The target is deoxyribose-phosphate aldolase 1 from Anaerotruncus, and the binder is a 117-residue nanobody, numbered sequentially along its chain.

Target sequence: MERHEIVSVVEQQMLRAARGKGPGGGRAQRWPESSTVPGAVSLELLSALCTQGQIEHACRQARMLGAAAVTLPPYFLPLGRRLLSGSPTVLTAAVGHPWGALTPRARTALVKDCIEAGADELEVALDLAAVKSGALASERVALEELARLAQSGGRILSILIDFKTLSAAELEQVMTAVRRCGAAGIALRRCTDPGDVRVAMELIGEQAAVKASGPVKSFDEISSLLCAGAARVGVARLEAMRRMEGWEQPAKAEAALLLSDSP

Starting nanobody: QVQLQESGGGLVQAGGSLRLSCKASGIPVRILSTTWYRQAPGKERELVALISSDGSTNTVDSVKGRFTISRDNVQNTVYLEMNNLKPEDTAVYYCNALYRSWGLEYWGQGTQVTVSS

Co-folded model of the target and the binder:
Amino acid sequence: MERHEIVSVVEQQMLRAARGKGPGGGRAQRWPESSTVPGAVSLELLSALCTQGQIEHACRQARMLGAAAVTLPPYFLPLGRRLLSGSPTVLTAAVGHPWGALTPRARTALVKDCIEAGADELEVALDLAAVKSGALASERVALEELARLAQSGGRILSILIDFKTLSAAELEQVMTAVRRCGAAGIALRRCTDPGDVRVAMELIGEQAAVKASGPVKSFDEISSLLCAGAARVGVARLEAMRRMEGWEQPAKAEAALLLSDSP
Amino acid sequence: QVQLQESGGGLVQAGGSLRLSCKASGIPVRILSTTWYRQAPGKERELVALISSDGSTNTVDSVKGRFTISRDNVQNTVYLEMNNLKPEDTAVYYCNALYRSWGLEYWGQGTQVTVSS
Repeated sequence: MERHEIVSVVEQQMLRAARGKGPGGGRAQRWPESSTVPGAVSLELLSALCTQGQIEHACRQARMLGAAAVTLPPYFLPLGRRLLSGSPTVLTAAVGHPWGALTPRARTALVKDCIEAGADELEVALDLAAVKSGALASERVALEELARLAQSGGRILSILIDFKTLSAAELEQVMTAVRRCGAAGIALRRCTDPGDVRVAMELIGEQAAVKASGPVKSFDEISSLLCAGAARVGVARLEAMRRMEGWEQPAKAEAALLLSDSP
Repeated sequence: QVQLQESGGGLVQAGGSLRLSCKASGIPVRILSTTWYRQAPGKERELVALISSDGSTNTVDSVKGRFTISRDNVQNTVYLEMNNLKPEDTAVYYCNALYRSWGLEYWGQGTQVTVSS
């Protein structure tokens, strides 16, 4: 998909959102934010080998490009908060990535620490062991508690899941649990297939948004995931974001479209 | 729960001023795009002013120079300063916020502004 085709799709979706506003939020209302391409990309800096210098460089680039978010492990949250201060780029904490594997007490304490460290969003990994052990009901209750904790702290919570680790039955049960827990979104790990985004959109309904994260190598892959309905695409490399340079900043593009409907 | 609470409306004489407030709870206004809309009786709702998450502002031509939108991240509030009010500014004013990166939209309940001649 060529850049001008992506811009046209984004512009049309923003125009529909401006006309389709109102209470009760439908999928169309969530789409306008996700289809503002410069503001729909999250930079995922989760390699165990990332250095402070690499985090600094990446955060400055994310700000310059108008990225939606930067996702950091808890260790780097204070640094990320400082580097993103004054920027609309969101700071997302990676909690328990990628498989959960934390006691309930440790996960709760980590969520509290991430909020205190300045995270705007908490991306909490689903406890895969709980799902595979038939303990999804207990995990759902734990996620509900974390969602309430996030809400009381004024933060947005999303749940990280990996479709490749779940049977169809498990996935349906997990998506039901996510709908009930009050999360604002789900993040799909290792997701490069737009078909998986469409399945997630069908299963989660209108209650939450979908983020797709994976080894995305190109702008065309980003656009395909957004066109499938993802509100956000997570990328590990600045190269995938490189074609965002020279694009109109999301705030300016949004204003131009909304105001042009007024004459 | 994310909530937007509008205040500051009322009755004012033509040429007067009002400041509307939209206080957010449950989410920082810093990461929202916030828009003021207004709806006069029998009319369609229309956009009046926008402050984007990066702090840039835009207003429609009919209120340009008279209305100013601003944001206070400490008070978690977006303001609409309305000066030199005219009878045609009479409407219910609504606060709208978009959490752009997740595509979530929130609305306030509206506040009445009445400008008498």

The site combined strand residues of the target, including Val90, Glu121, Ile156 and Arg232, with nearby loops and a stretch near its C-terminus. All structures and binding outcomes here were computed, not measured. The starting design served as the first running best.

## Position 101

The edit put arginine in place of CDR3 Ser101, which hydrogen-bonded to target Arg232. Binding-wise, the variant was predicted to be severely impaired. It had no reliable pose; a long cation beside Arg232 may have brought crowding and repulsion.

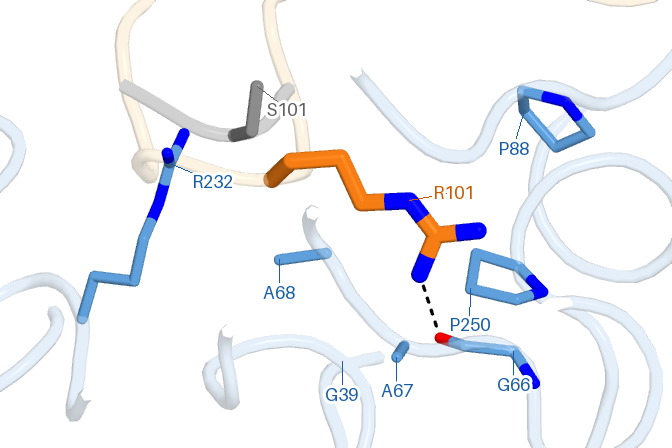
Arginine (new side chain, orange) in place of Ser101 (old, gray), with target residues including Ala68 and Arg232 in blue. Each close-up shows one of several predicted models, with close polar atoms joined by dashes; some don't hold up in repeat predictions, and the text doesn't count them.

## Position 103

Glutamate went in place of CDR3 Gly103, which grazed target Gln29 and Arg30. Bearing this edit, the binder was expected to bind less strongly. No placement was convincing, leaving the cause unclear.

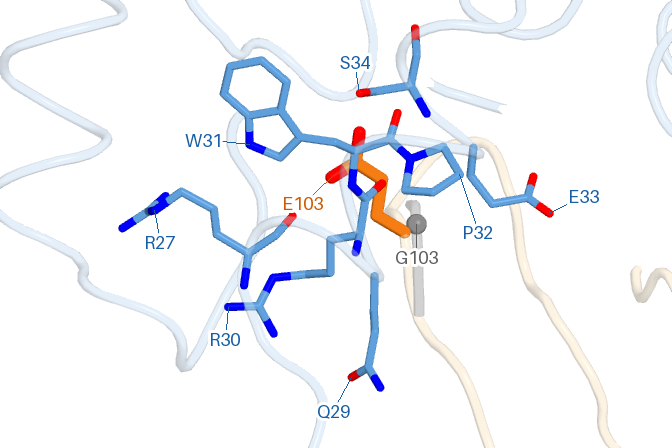
Glutamate in place of Gly103, overlaid on the earlier pose near target Gln29, Arg30 and Trp31.

## Positions 33, 98 and 99

This variant had threonine in place of Ser33, asparagine in place of Leu98 and leucine in place of Tyr99. Ser33 hydrogen-bonded to target Glu254, which Leu98 brushed; Tyr99 lay against target Val90, Glu121 and Ile156, hydrogen-bonding to Glu121. This form was predicted to grip less tightly. Thr33 kept its bond and Asn98 stayed peripheral, but Leu99 retained only Ile156. Losing the ring and hydroxyl plausibly hurt, though the edits came together.

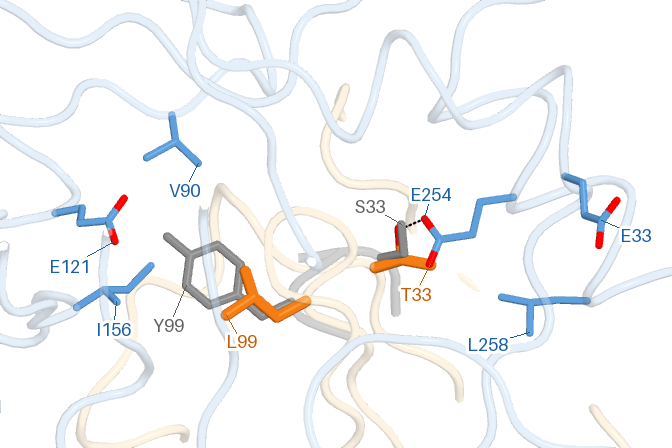
Leucine in place of Tyr99 and threonine in place of Ser33, with target Val90, Glu121, Ile156 and Glu254.

## Positions 27, 58 and 101

Leucine went in place of Ile27, glutamine in place of Asn58 and asparagine in place of Ser101. The originals touched target Ile156, Ala255 with Leu259, and Arg232, respectively. The computed outcome was a loss of binding. Leu27 added target Arg155, Gln58 lost Leu259, and Asn101 met target Ala68, Val90 and Arg232 without serine's hydrogen bond. No single edit could be blamed.

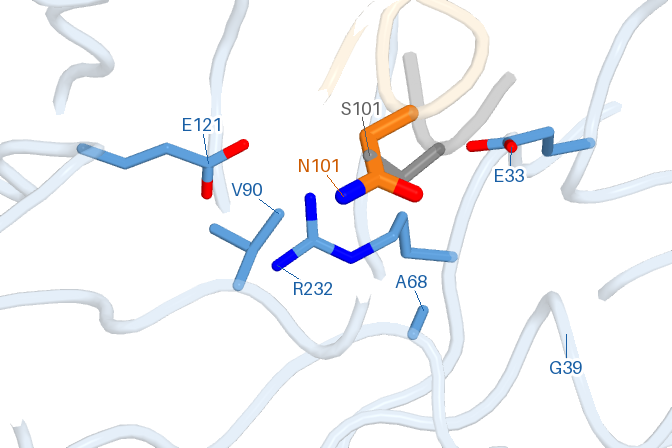
Asparagine in place of Ser101, with target Ala68, Val90 and Arg232.

## Position 100

Serine went in place of CDR3 Arg100, which rested on target Pro250. The edit was predicted to make the nanobody bind worse. The pose became uncertain, perhaps because serine lacked arginine's reach.

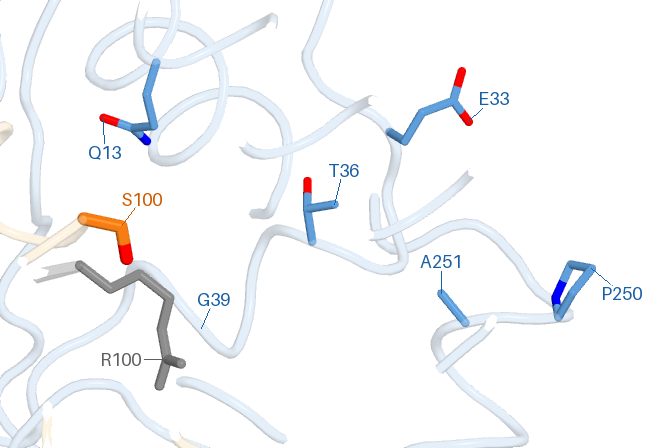
Serine in place of Arg100, with target Glu33, Gly39 and Pro250.

## Position 98

Phenylalanine went in place of CDR3 Leu98, which only skimmed target Glu254. In the model, this disfavored binding. The new ring leaned on target Trp31, a reasonable aromatic pairing that did not explain the loss.

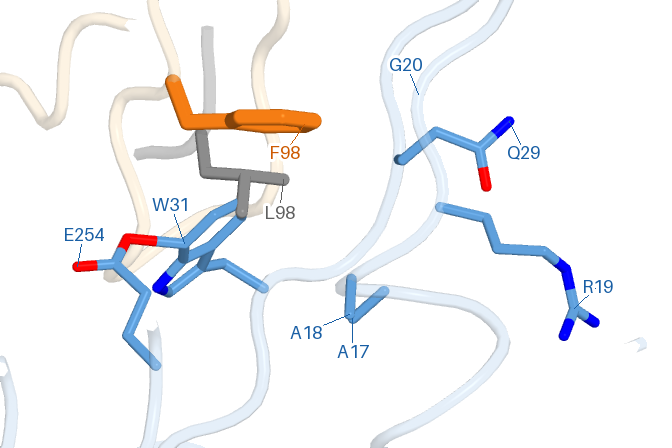
Phenylalanine in place of Leu98, with target Trp31 and Glu254.

## Position 104

The edit put aspartate in place of CDR3 Leu104, which lightly touched target Arg30 and Ala184. Predicted binding was greatly impaired, and no dependable pose emerged. Despite its sparse contacts, leucine may have supplied nonpolar bulk that a carboxylate could not.

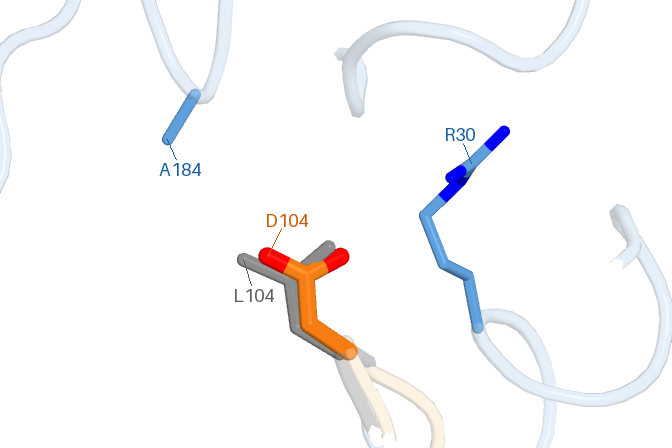
Aspartate in place of Leu104, overlaid on the earlier pose beside target Arg30 and Ala184.

## Position 98 again

Lysine went in place of Leu98, at the edge of target Glu254. With this edit, the binder was expected to bind far less strongly. Despite the opposite charge nearby, it found no trustworthy pose; the position may tolerate charge poorly.

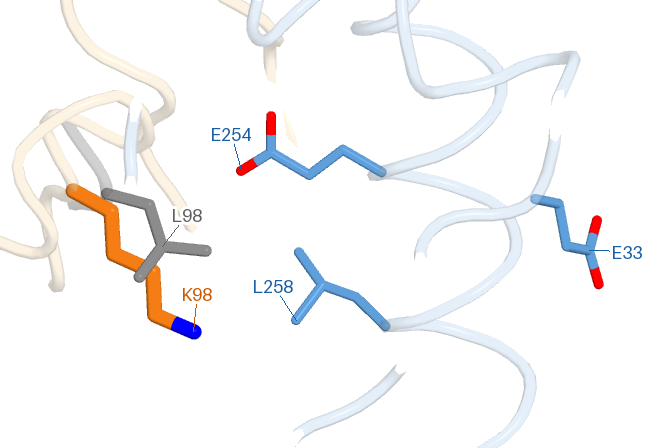
Lysine in place of Leu98, with target Glu33, Glu254 and Leu258.

## Position 98 revisited

Asparagine in place of Leu98, beside target Glu254, now came alone. This form had a looser predicted grip. Its placement was unresolved, and together with lysine it suggested that polar side chains suited the position badly.

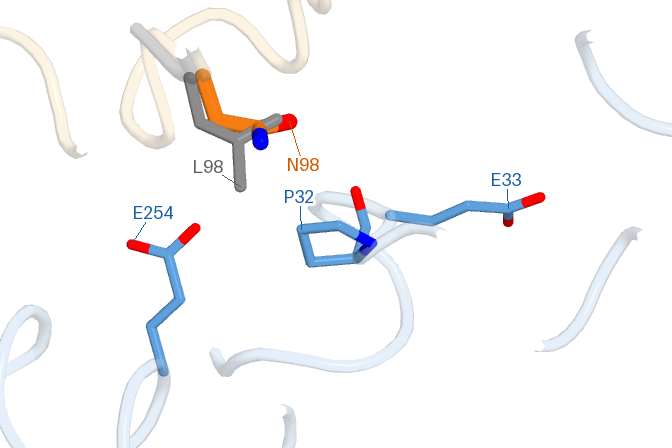
Asparagine in place of Leu98, with target Pro32, Glu33 and Glu254.

## Position 104 again

Proline went in place of Leu104, that glancing neighbor of target Arg30 and Ala184. The outcome was a large predicted loss of binding, without a credible pose. Proline restricts the backbone and removes its amide hydrogen, which may have distorted CDR3.

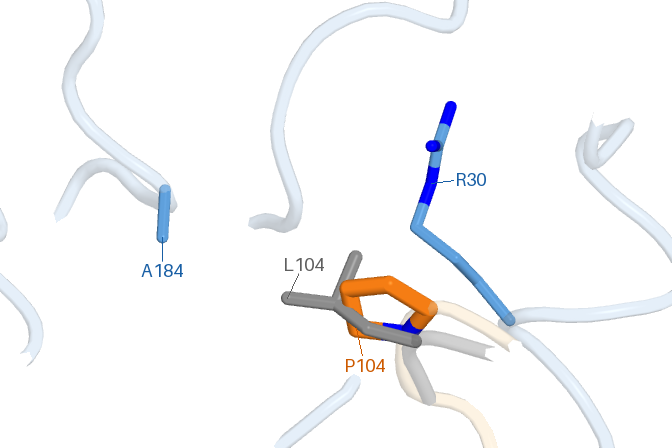
Proline in place of Leu104, overlaid on the earlier pose beside target Arg30 and Ala184.

## Position 102

Arginine went in place of CDR3 Trp102, which hydrogen-bonded to target Glu121 and nestled among target Ser158, Gly185, Ala209, Lys211 and Arg232. The edit made modelled binding much worse. The binder could not be placed reliably; arginine probably filled the indole's space poorly while bringing positive charge toward Lys211 and Arg232.

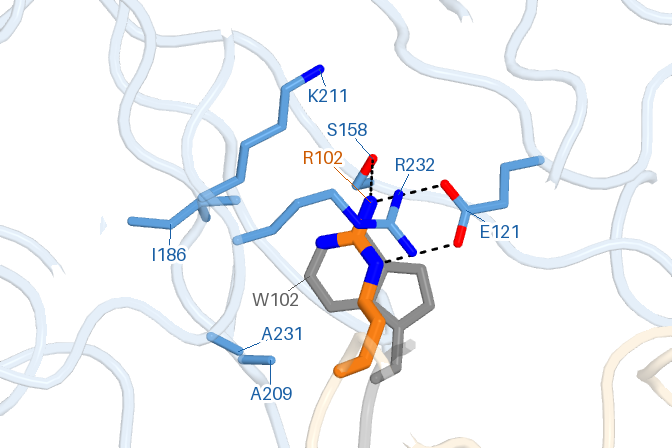
Arginine in place of Trp102, with target Glu121, Ser158, Lys211 and Arg232.

## Position 28

Glutamine went in place of CDR1 Pro28, which just reached target Gly154. This was predicted to favor binding strongly, and the variant became the running best. Gln28 hydrogen-bonded to target Asp120 and Arg155. Its amide, both donor and acceptor, likely suited these charged loop residues as proline could not.

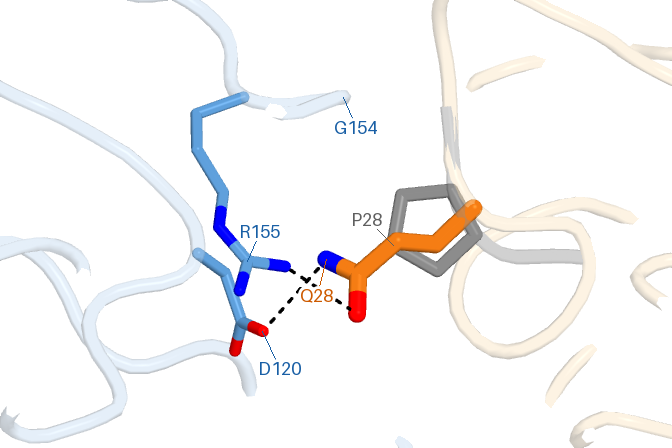
Glutamine in place of Pro28, with target Asp120, Gly154 and Arg155.

## Position 52

With Gln28 carried forward, tryptophan went in place of CDR2 Ser52, which now grazed target Ala251 and Ala255. Computed binding was badly impaired. Trp52 pressed on both and on target Lys252, which gained a salt bridge to binder Asp54. However, Gln28 lost both hydrogen bonds and Ser33 lost its bond to target Glu254, suggesting that added bulk disturbed better contacts elsewhere.

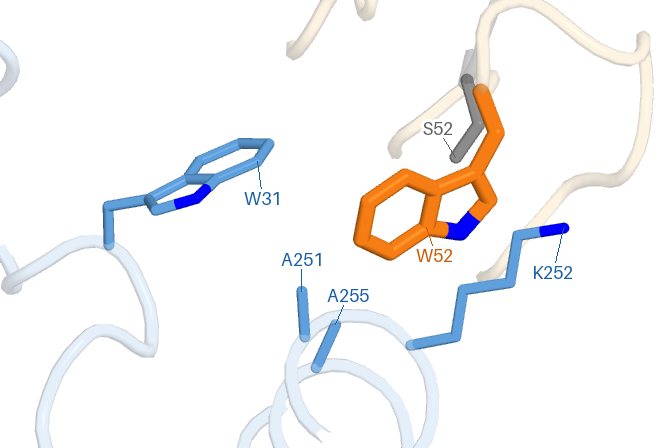
Tryptophan in place of Ser52, with target Ala251, Lys252 and Ala255.

## Positions 28, 58 and 103

Leucine went in place of Gln28, isoleucine in place of Asn58 and asparagine in place of Gly103. In the running best, Gln28 bonded to target Asp120 and Arg155, Asn58 touched target Leu259, and Gly103 shared a backbone hydrogen bond with target Trp31. So edited, the binder was expected to bind less strongly. Leu28 traded its polar partners for packing and a backbone bond to target Gly154, Ile58 made no lasting contact, and Asn103 lost the Trp31 bond. Any of these could have contributed.

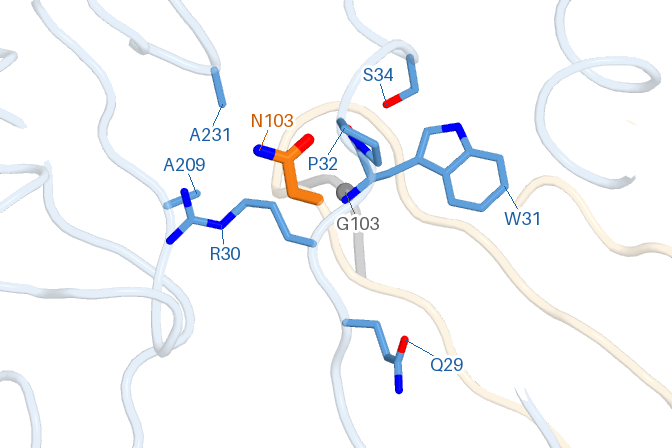
Asparagine in place of Gly103, with target Gln29, Arg30, Trp31 and Ala231.

## Position 53

Lysine went in place of CDR2 Ser53, which brushed target Pro88. This form was modelled as gripping less tightly. Lys53 lay against Pro88 and hydrogen-bonded to its backbone, but the nanobody shifted, losing contacts with target Ala251, Glu254 and Ala255. That cost apparently outweighed the local gain.

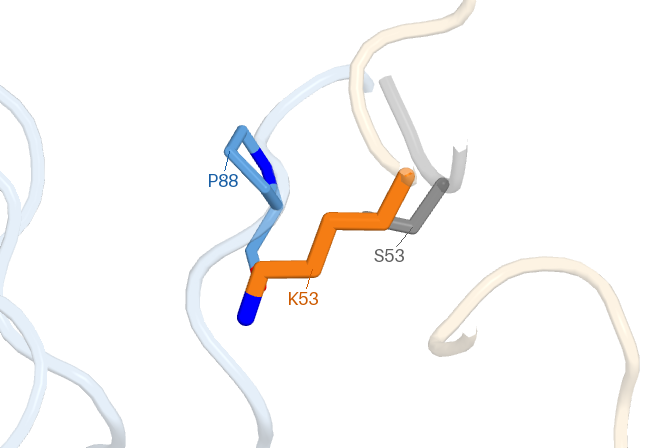
Lysine in place of Ser53, with target Pro88.

## Positions 98, 101 and 103

This variant had phenylalanine in place of Leu98, alanine in place of Ser101 and arginine in place of Gly103. In the running best, Leu98 lay against target Trp31, Ser101 hydrogen-bonded to target Glu33 and Arg232, and Gly103 paired with Trp31's backbone. The outcome was a predicted gain in binding, and all three edits joined Gln28 in the running best.

Phe98 stayed on Trp31, Ala101 kept only a backbone bond to Arg232, and Arg103 preserved the Trp31 bond while reaching target Ala231. Trp102 added target Gly185 and Val210, though Gln28 lost its bond to Arg155. CDR3 may have seated more snugly, but the credit belonged to the combination: Phe98 alone had lowered predicted binding in the starting design.

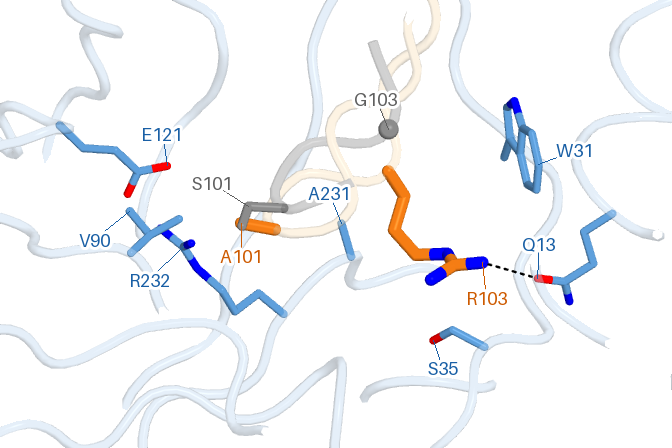
Arginine in place of Gly103 and alanine in place of Ser101, with target Trp31, Ala231 and Arg232.

## Position 28 again

Alanine went in place of Gln28, which still hydrogen-bonded to target Asp120 and rested on Arg155. The edit was predicted to make the nanobody bind worse. Ala28 managed only a backbone bond to target Gly154, and binder Arg45 left target Pro23. This supported the inference that glutamine's reach and polarity mattered.

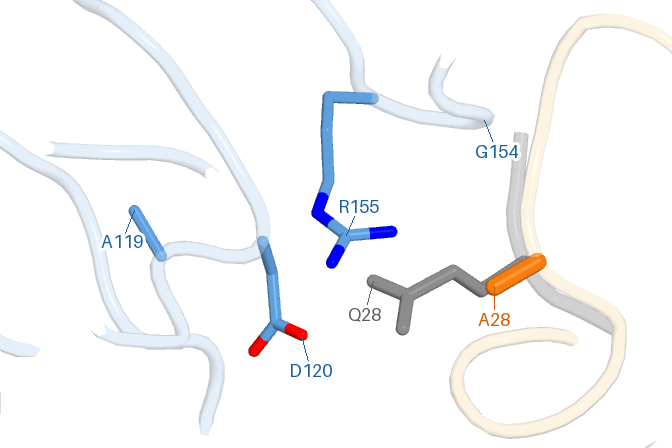
Alanine in place of Gln28, with target Asp120, Gly154 and Arg155.

## What the target wants

The overall best design carried Gln28, Phe98, Ala101 and Arg103. It had a confidently modelled interface and far better predicted binding than the start.

Final nanobody: QVQLQESGGGLVQAGGSLRLSCKASGIQVRILSTTWYRQAPGKERELVALISSDGSTNTVDSVKGRFTISRDNVQNTVYLEMNNLKPEDTAVYYCNAFYRAWRLEYWGQGTQVTVSS

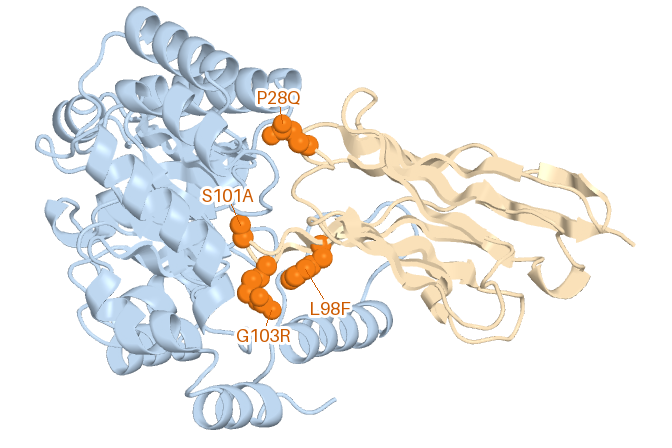
The final complex, with the target pale blue, the binder pale orange and side chains differing from the start as orange spheres.

The predictions favor a CDR3 anchored on the target's strands by Trp102 and probably Tyr99, aromatics that both pack and hydrogen-bond to target Glu121. In CDR1, they favor glutamine at 28, reaching target Asp120 alongside a salt bridge from binder Arg30. Around these anchors, they favor keeping Arg100 and Leu104, with a nonpolar residue at 98 against target Trp31, a small one at 101 beside target Arg232, and a backbone at 103 able to pair with Trp31. Phe98, Ala101 and Arg103 were supported only as a set.

The predictions argue against arginine at 101 or 102, polar residues at 98, glutamate at 103, and aspartate or proline at 104. They also disfavor enlarging Ser52 to tryptophan or Ser53 to lysine, where new local contacts came at the expense of others.